The binder covered a surface of the bacterial growth inhibitor PemK where a loop ran into a strand beside a helix. The loop and strand offered nonpolar side chains and exposed backbone, while the helix mixed small and aliphatic residues with an amide and acidic groups.

The target sequence was: MEHLHQGDILKIDKIVHPVLVASKDFFNSSGEIIGCPIIINSKPGPLHIWMSTENTKGYIHCEKLALLDLSIRGYKKTDSLPISEMINVSDAIQGIFEYI

The starting binder, a nanobody, was: QVKLEESGGGLVQAGRSLRLSCAASEHLFSFIQMGWFRQAPGKERESVAVIGRSGSSTSYADSVKGRFTISRDNAKKTLYLQMNSLKPEDTAVYYCAANHRKHALRWSWGQGTQVTVSS

The predicted pose of the binder on its target:
Amino acid sequence: MEHLHQGDILKIDKIVHPVLVASKDFFNSSGEIIGCPIIINSKPGPLHIWMSTENTKGYIHCEKLALLDLSIRGYKKTDSLPISEMINVSDAIQGIFEYI
Amino acid sequence: QVKLEESGGGLVQAGRSLRLSCAASEHLFSFIQMGWFRQAPGKERESVAVIGRSGSSTSYADSVKGRFTISRDNAKKTLYLQMNSLKPEDTAVYYCAANHRKHALRWSWGQGTQVTVSS
Repeated sequence: MEHLHQGDILKIDKIVHPVLVASKDFFNSSGEIIGCPIIINSKPGPLHIWMSTENTKGYIHCEKLALLDLSIRGYKKTDSLPISEMINVSDAIQGIFEYI
Repeated sequence: QVKLEESGGGLVQAGRSLRLSCAASEHLFSFIQMGWFRQAPGKERESVAVIGRSGSSTSYADSVKGRFTISRDNAKKTLYLQMNSLKPEDTAVYYCAANHRKHALRWSWGQGTQVTVSS
């Protein structure tokens, strides 16, 4: 069983856009992940973070969080987001849930 | 409070260049991303270019690719837009925008600087 790491970029069966694994490795060990879609033809926004890796580019939609059970879906790791960029995603997601 | 101040706009002939500057009130690492947007009369504000915190992750509108370059100078707390080969359709008010890490749900905006490109 392959381990799913924070920052992995996946192509998941029946899901049109690549998915960034936003959840941490410990959370992912169950076979479930929380991910954000990467959408190339969308507009910039405060929660839409542009990224470009070797195989993938587009806007990470940090507000479109989804719990995905990868024990029942086919998937393939296609790329990885560096930690320096993952920090931006984490900051944006935390901004959705911060206390006032 | 985040403050962004644009400068460098003006009237310029088509084919020529301008460089816009945006001075920020705090260190640029406070922002998840920064960008330039523009709004022409009667049109919606549109993204021109966006740069991430690391400075290496950039995106451009198709209409400006190869002509415009976004960059940042952390020491001067300044965002730049180098606009080459200007066209009349680039005429707009240009706005600096930044997404502060502690207010991630919104852009902070400058007041804008007018760029007018004559034929």

Residues were numbered sequentially along each chain, without an antibody numbering scheme. Every structure and every effect on binding came from computation, and none was measured. Each design was made from the parent sequence, meaning the best binder up to that point, and compared with it.

The first design carried R101Y in the binder's CDR3, where the arginine had rested against target D91 and formed a salt bridge with it. The bottom line on R101Y was poorer predicted binding, and the parent was kept. The variant could not be placed reliably on the target. Loss of the charge pair was a plausible cause, since tyrosine offered the carboxylate no positive charge.

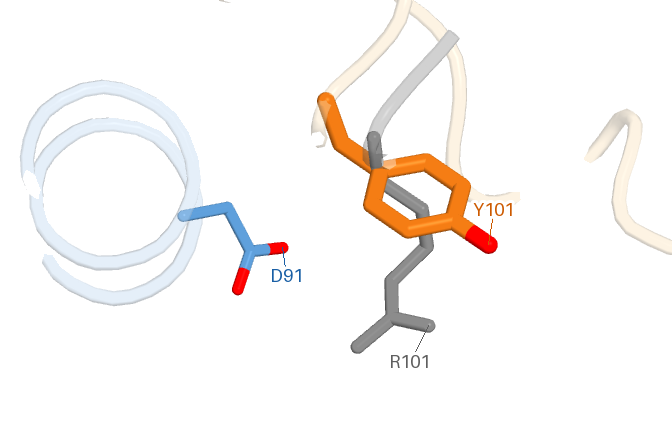
R101Y near target D91, with the variant laid onto the parent's pose, the old side chain gray, the new one orange and the target blue. Only one of the repeated predictions is pictured each time, with dashes for its possible hydrogen bonds; the text follows the consensus of the predictions, so the two can differ.

In CDR2, S59N replaced a serine that lay against target W50 and hydrogen-bonded to target Y59. The S59N variant was predicted to bind the target better and became the parent sequence. Asparagine kept both interactions, so the contacts alone did not explain the gain. Its longer, planar amide may have fitted these aromatic neighbors more comfortably.

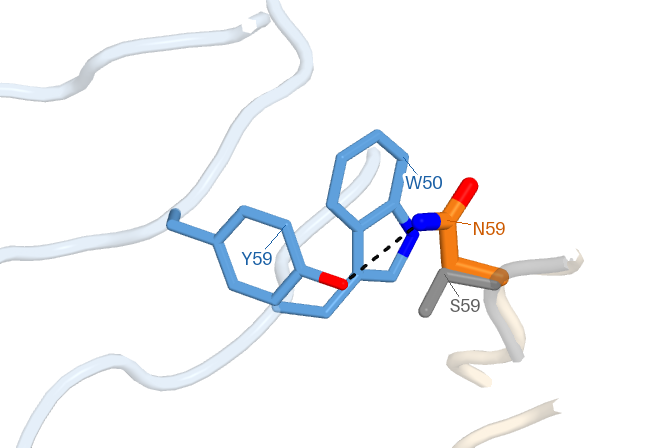
S59N beside target W50 and Y59.

R53K and R106L were introduced together. Binder R53, in CDR2, had formed a salt bridge with target D91 and both leaned on and hydrogen-bonded to target N88; R106, in CDR3, had only grazed target P46. With this pair, the binder was expected to hold the target far less avidly, and both mutations were dropped. No dependable pose emerged. Lysine may have imitated arginine's broad guanidinium group poorly, but the loss could not be assigned to either mutation.

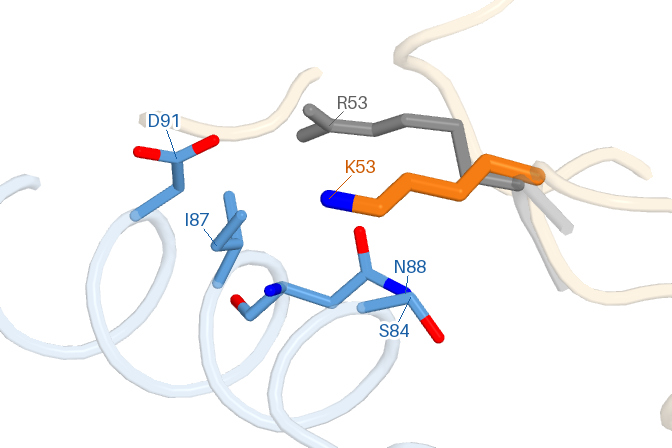
R53K laid onto the parent's pose, with target S84, I87, N88 and D91.

The next design combined S57A with N99V. The CDR2 serine had brushed target W50, M51, S52 and E85, while the CDR3 asparagine had sat against target P46 and hydrogen-bonded to its backbone. The pair made the binder bind better in the prediction, and both mutations entered the parent sequence. A57 only skimmed target W50, and V99 stayed against P46 without the hydrogen bond. Valine may have suited the nonpolar proline ring and cost less to strip of water, although its share of the gain was not isolated.

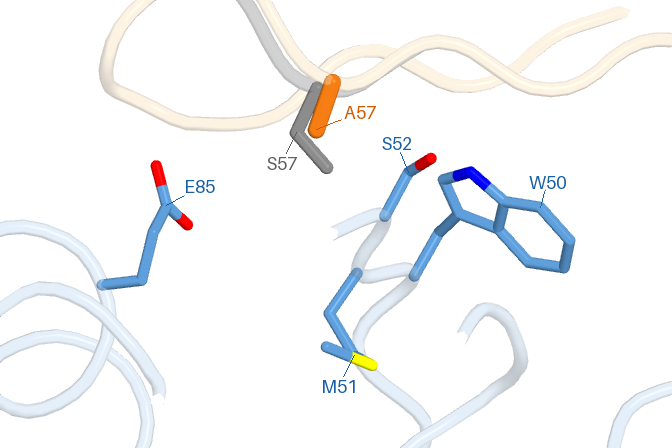
S57A with target W50, M51, S52 and E85.

I32K changed a CDR1 isoleucine nestled among target I49, N88, D91 and A92. In the model, this variant behaved as a severely compromised binder and was set aside. Its position on the target was uncertain. Despite the nearby D91, a long, charged side chain probably fitted badly in a site lined partly by I49 and A92.

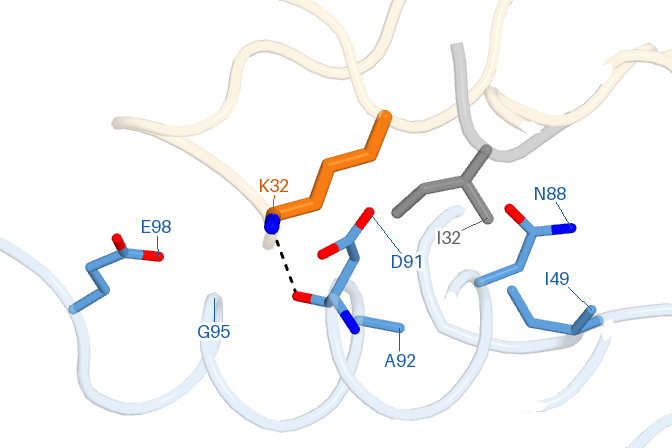
I32K with target I49, N88, D91, A92, G95 and E98.

A57N returned to the CDR2 alanine at the fringe of target W50. Carrying A57N, the binder formed a predicted interaction that matched that of the parent, so alanine stayed. The asparagine gained a hydrogen bond to target E85. That bond may merely have replaced ones that both groups could make with water.

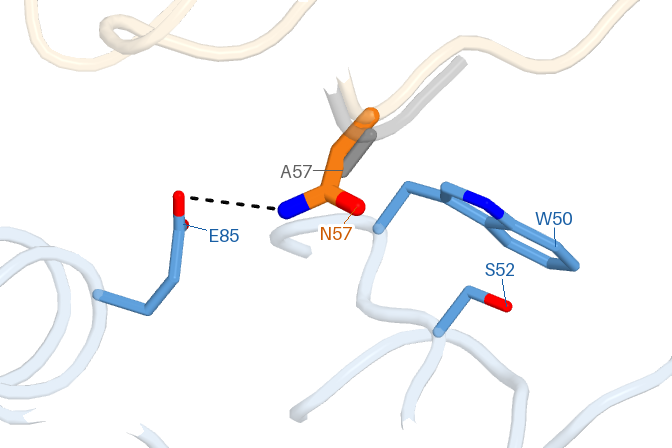
A57N near target W50, S52 and E85.

F29D was paired with L105G. Binder F29, in CDR1, had made no persistent contact, whereas L105, in CDR3, had lain against target L47, G95 and I96. The net result was essentially unchanged predicted binding, and the parent was retained. D29 also made no lasting contact, and G105 only grazed target P46 and L47. Binder I32 lost its packing against target I49 and D91, while R101 regained a salt bridge to D91 that the parent lacked. That bridge or F29D might have offset the lost packing, but the contacts gave no firm explanation.

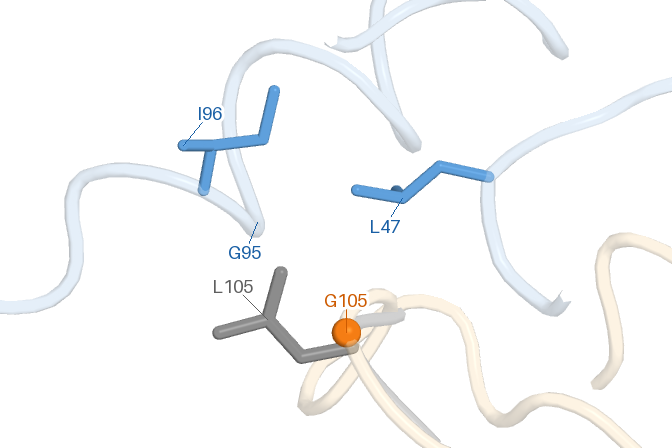
L105G with target L47, G95 and I96.

I32G removed the CDR1 side chain that spanned target I49, N88, D91 and A92. The I32G variant was computed to bind worse and was discarded. Glycine retained only a glancing contact with N88. Binder Q33 lost a hydrogen bond to the backbone of target P46, and R53 lost its salt bridge. New contacts from binder S54, R101 and W107 apparently did not make up for the space left between the target's strand and helix.

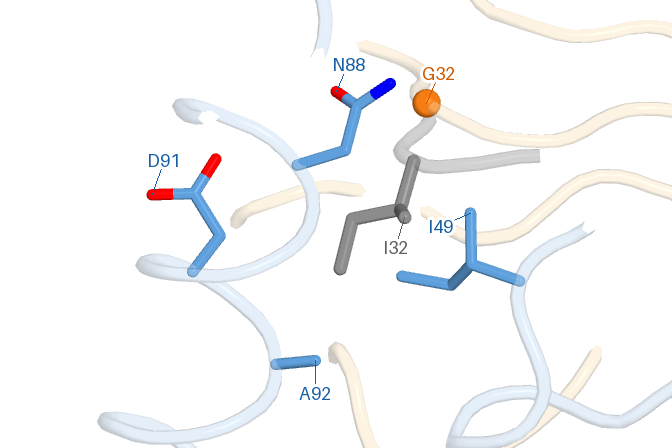
I32G with target I49, N88, D91 and A92.

I32F put an aromatic ring in place of the same isoleucine, among the same neighbors. With I32F, the binder was expected to bind less avidly, and isoleucine again stayed. Phenylalanine reached the same target residues, and binder R101 gained its bridge to target D91, so no missing contact accounted for the decline. Taken with the lysine and glycine results, this suggested a site sensitive to shape as well as hydrophobicity.

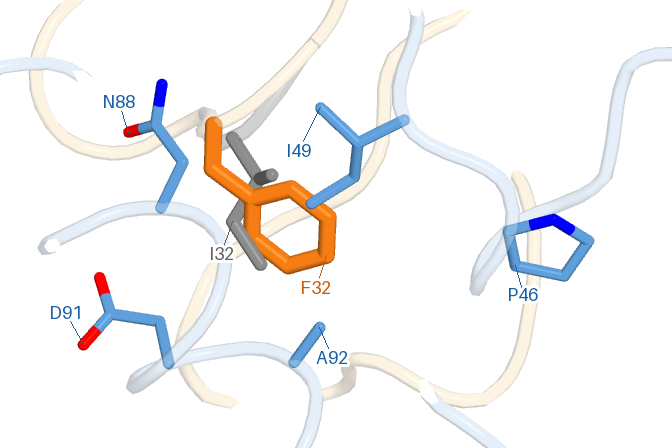
I32F with target P46, I49, N88, D91 and A92.

R53W came with the reversion N59S, both in CDR2. The arginine had engaged target N88 and D91, and the asparagine target W50 and Y59. Together the mutations made modelled binding far worse, and neither was kept. W53 lay against target S84 and N88 without the arginine's polar bonds, although binder R101 now bonded to N88 and D91. S59 still touched target W50 but lacked the hydrogen bond to Y59. Undoing the earlier gain at position 59 probably contributed, and the bulky indole may have added to the cost.

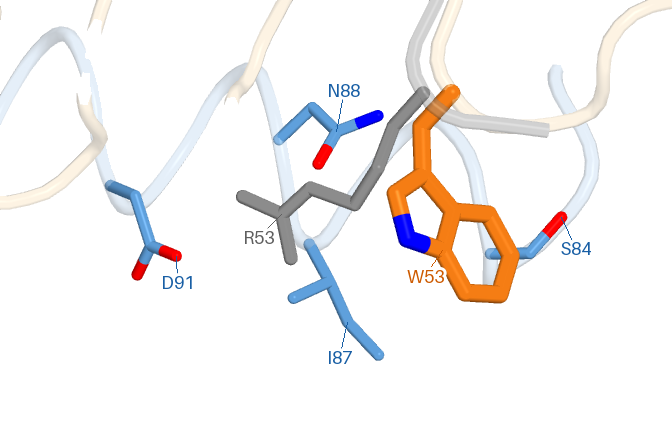
R53W beside target S84, I87, N88 and D91.

R53K was then combined with L105E, altering both the arginine at target N88 and D91 and the leucine at target L47, G95 and I96. The variant behaved as a compromised binder in the calculation and was not carried forward. K53 preserved the arginine's interactions, but E105 only brushed target P46, L47 and G95, and binder I32 lost its packing against D91. This pointed tentatively to the glutamate, whose charge was a poor match for a nonpolar patch.

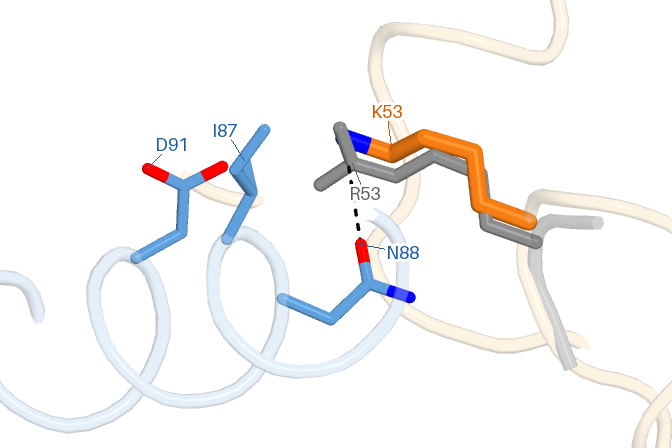
R53K with target I87, N88 and D91.

K102N altered a CDR3 lysine that had made only marginal contact with target E98. Carrying K102N, the binder formed an interaction predicted to be about as strong as before, and the parent stood. Asparagine was equally peripheral, suggesting that the opposite charges of lysine and glutamate had contributed little.

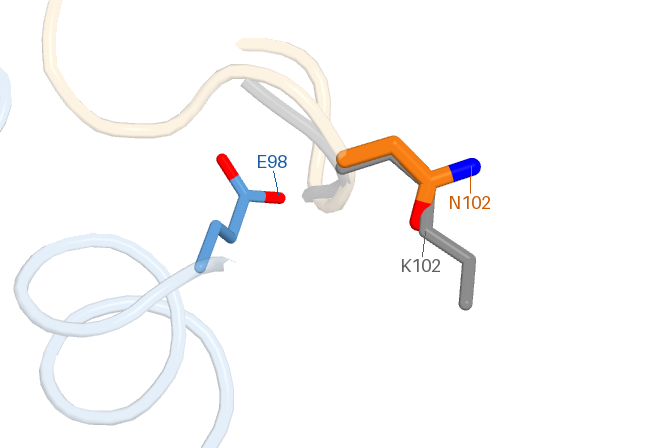
K102N near target E98.

L105N changed, on its own, the CDR3 leucine that covered target L47, G95 and I96. The verdict on L105N was much poorer predicted binding, and leucine was retained. Asparagine only skimmed target P46 and L47, the binder shifted on the target, and its I32 no longer pressed against I49 and D91. Since glycine had been tolerated alongside F29D, the penalty may have come more from placing a polar group at this patch than from losing leucine's bulk.

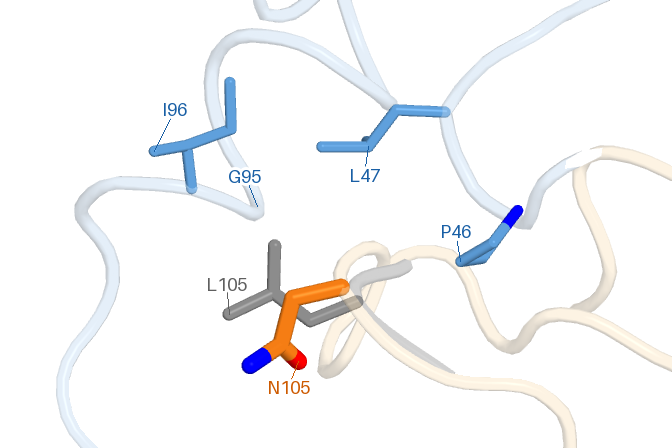
L105N with target P46, L47, G95 and I96.

A104V enlarged the neighboring CDR3 alanine, which had lightly touched target P46, L47, D91, A92 and G95. The A104V variant was predicted to bind better and became the parent sequence. Valine settled against L47, A92 and G95, although binder I32 gave up its packing against target D91. The added methyl groups probably filled a shallow nonpolar hollow between loop and helix that alanine had left partly empty.

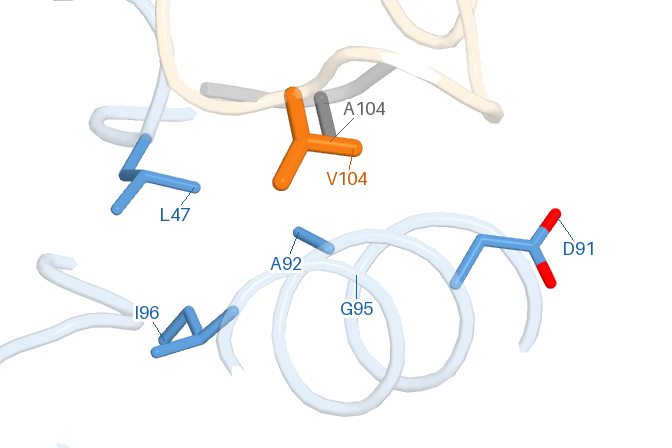
A104V with target L47, D91, A92, G95 and I96.

G52N and R53I changed adjacent CDR2 residues. The glycine had no lasting contact with the target, while the arginine had bonded to target N88 and D91. With these mutations, the binder was expected to bind more avidly, and both passed into the parent sequence. N52 lay against target E85 and hydrogen-bonded to it, and I53 rested on N88 with no salt bridge. Binder V50 gained packing against target Y59, A57 met target M51, and R101 hydrogen-bonded to N88. The new contacts together seemed to outweigh the arginine's lost bonds, though neither mutation could be credited alone.

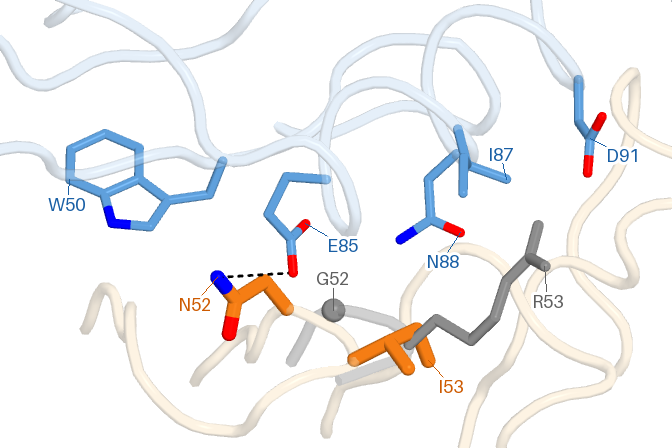
G52N and R53I with target W50, E85, I87, N88 and D91.

N59W replaced the CDR2 asparagine that lay on target W50 and hydrogen-bonded to target Y59. The mutation made the binder bind worse in the model and was dropped. Tryptophan contacted target P44, W50 and Y59, but the hydrogen bond disappeared, and binder V50 lost its packing against both aromatic residues. The large ring probably crowded a site better served by a compact polar group.

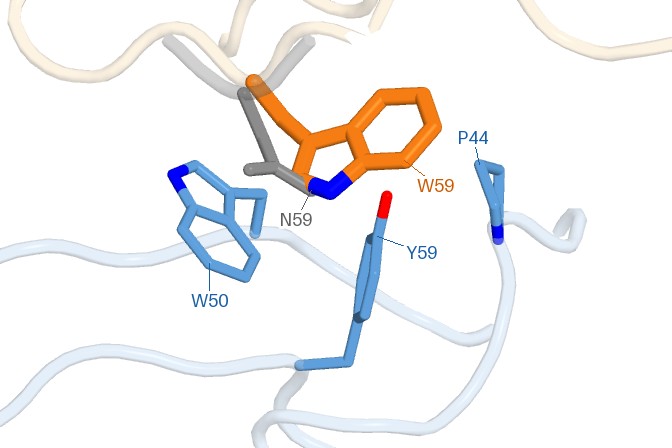
N59W beside target P44, W50 and Y59.

I53F and L105F exchanged two aliphatic side chains for aromatic ones. Binder I53 had rested on target N88, and L105 on target L47 and I96. The variant behaved in the prediction as a binder equivalent to the parent, which was kept. Each phenylalanine retained its predecessor's partners. Binder I32 gained contacts with target I49 and N88, V104 traded target A92 for I96, and V50 lost its packing against target W50 and Y59. Both sites appeared to accept a ring, although opposing effects could have cancelled.

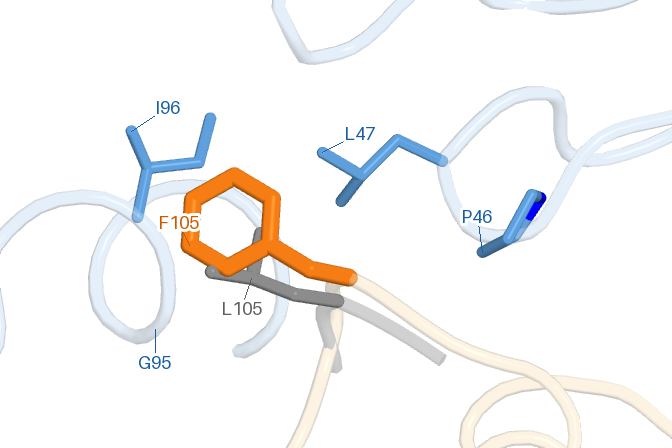
L105F with target P46, L47, G95 and I96.

The best design overall carried G52N, R53I, S57A, S59N, N99V and A104V. It was predicted to bind far better than the starting nanobody, and its interface was modelled with confidence.

Its sequence was: QVKLEESGGGLVQAGRSLRLSCAASEHLFSFIQMGWFRQAPGKERESVAVINISGSATNYADSVKGRFTISRDNAKKTLYLQMNSLKPEDTAVYYCAAVHRKHVLRWSWGQGTQVTVSS

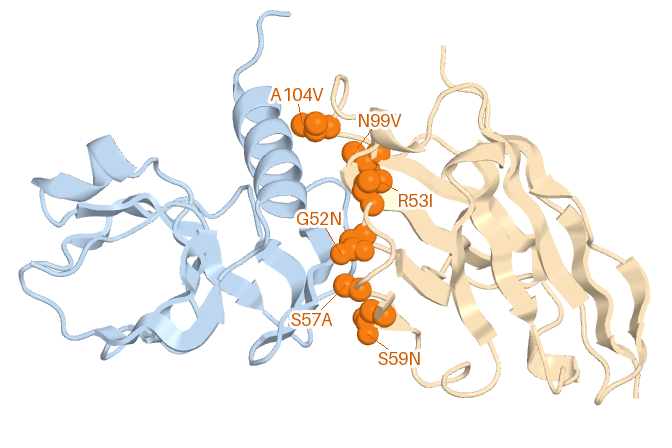
The whole final complex, with the target pale blue, the binder pale orange and the side chains that differ from the start as orange spheres.

The predictions favored a binder that laid medium-sized nonpolar side chains between the target's loop and helix: I32 against target N88 and A92, V99 on P46, V104 against L47, A92 and G95, and L105 against L47 and I96. Binder W107 covered target G45 and P46, and V50 met target P44, W50 and Y59, although neither was varied.

Around this center, the favored design supplied polar partners. Binder N59 hydrogen-bonded to target Y59, N52 and S54 to target E85, and R101 engaged target N88 and D91, while the unvaried Q33 and T58 bonded to the target's backbone. Binder position 53 needed no charge when accompanied by N52, and positions 57 and 102 tolerated asparagine.

The predictions argued against lysine, glycine or phenylalanine at binder position 32, a polar or acidic side chain at 105, a bulky ring at 59 and tyrosine in place of R101. On this surface they tended to favor modest changes that improved the local fit, and an extra hydrogen bond or a larger side chain was not enough in itself.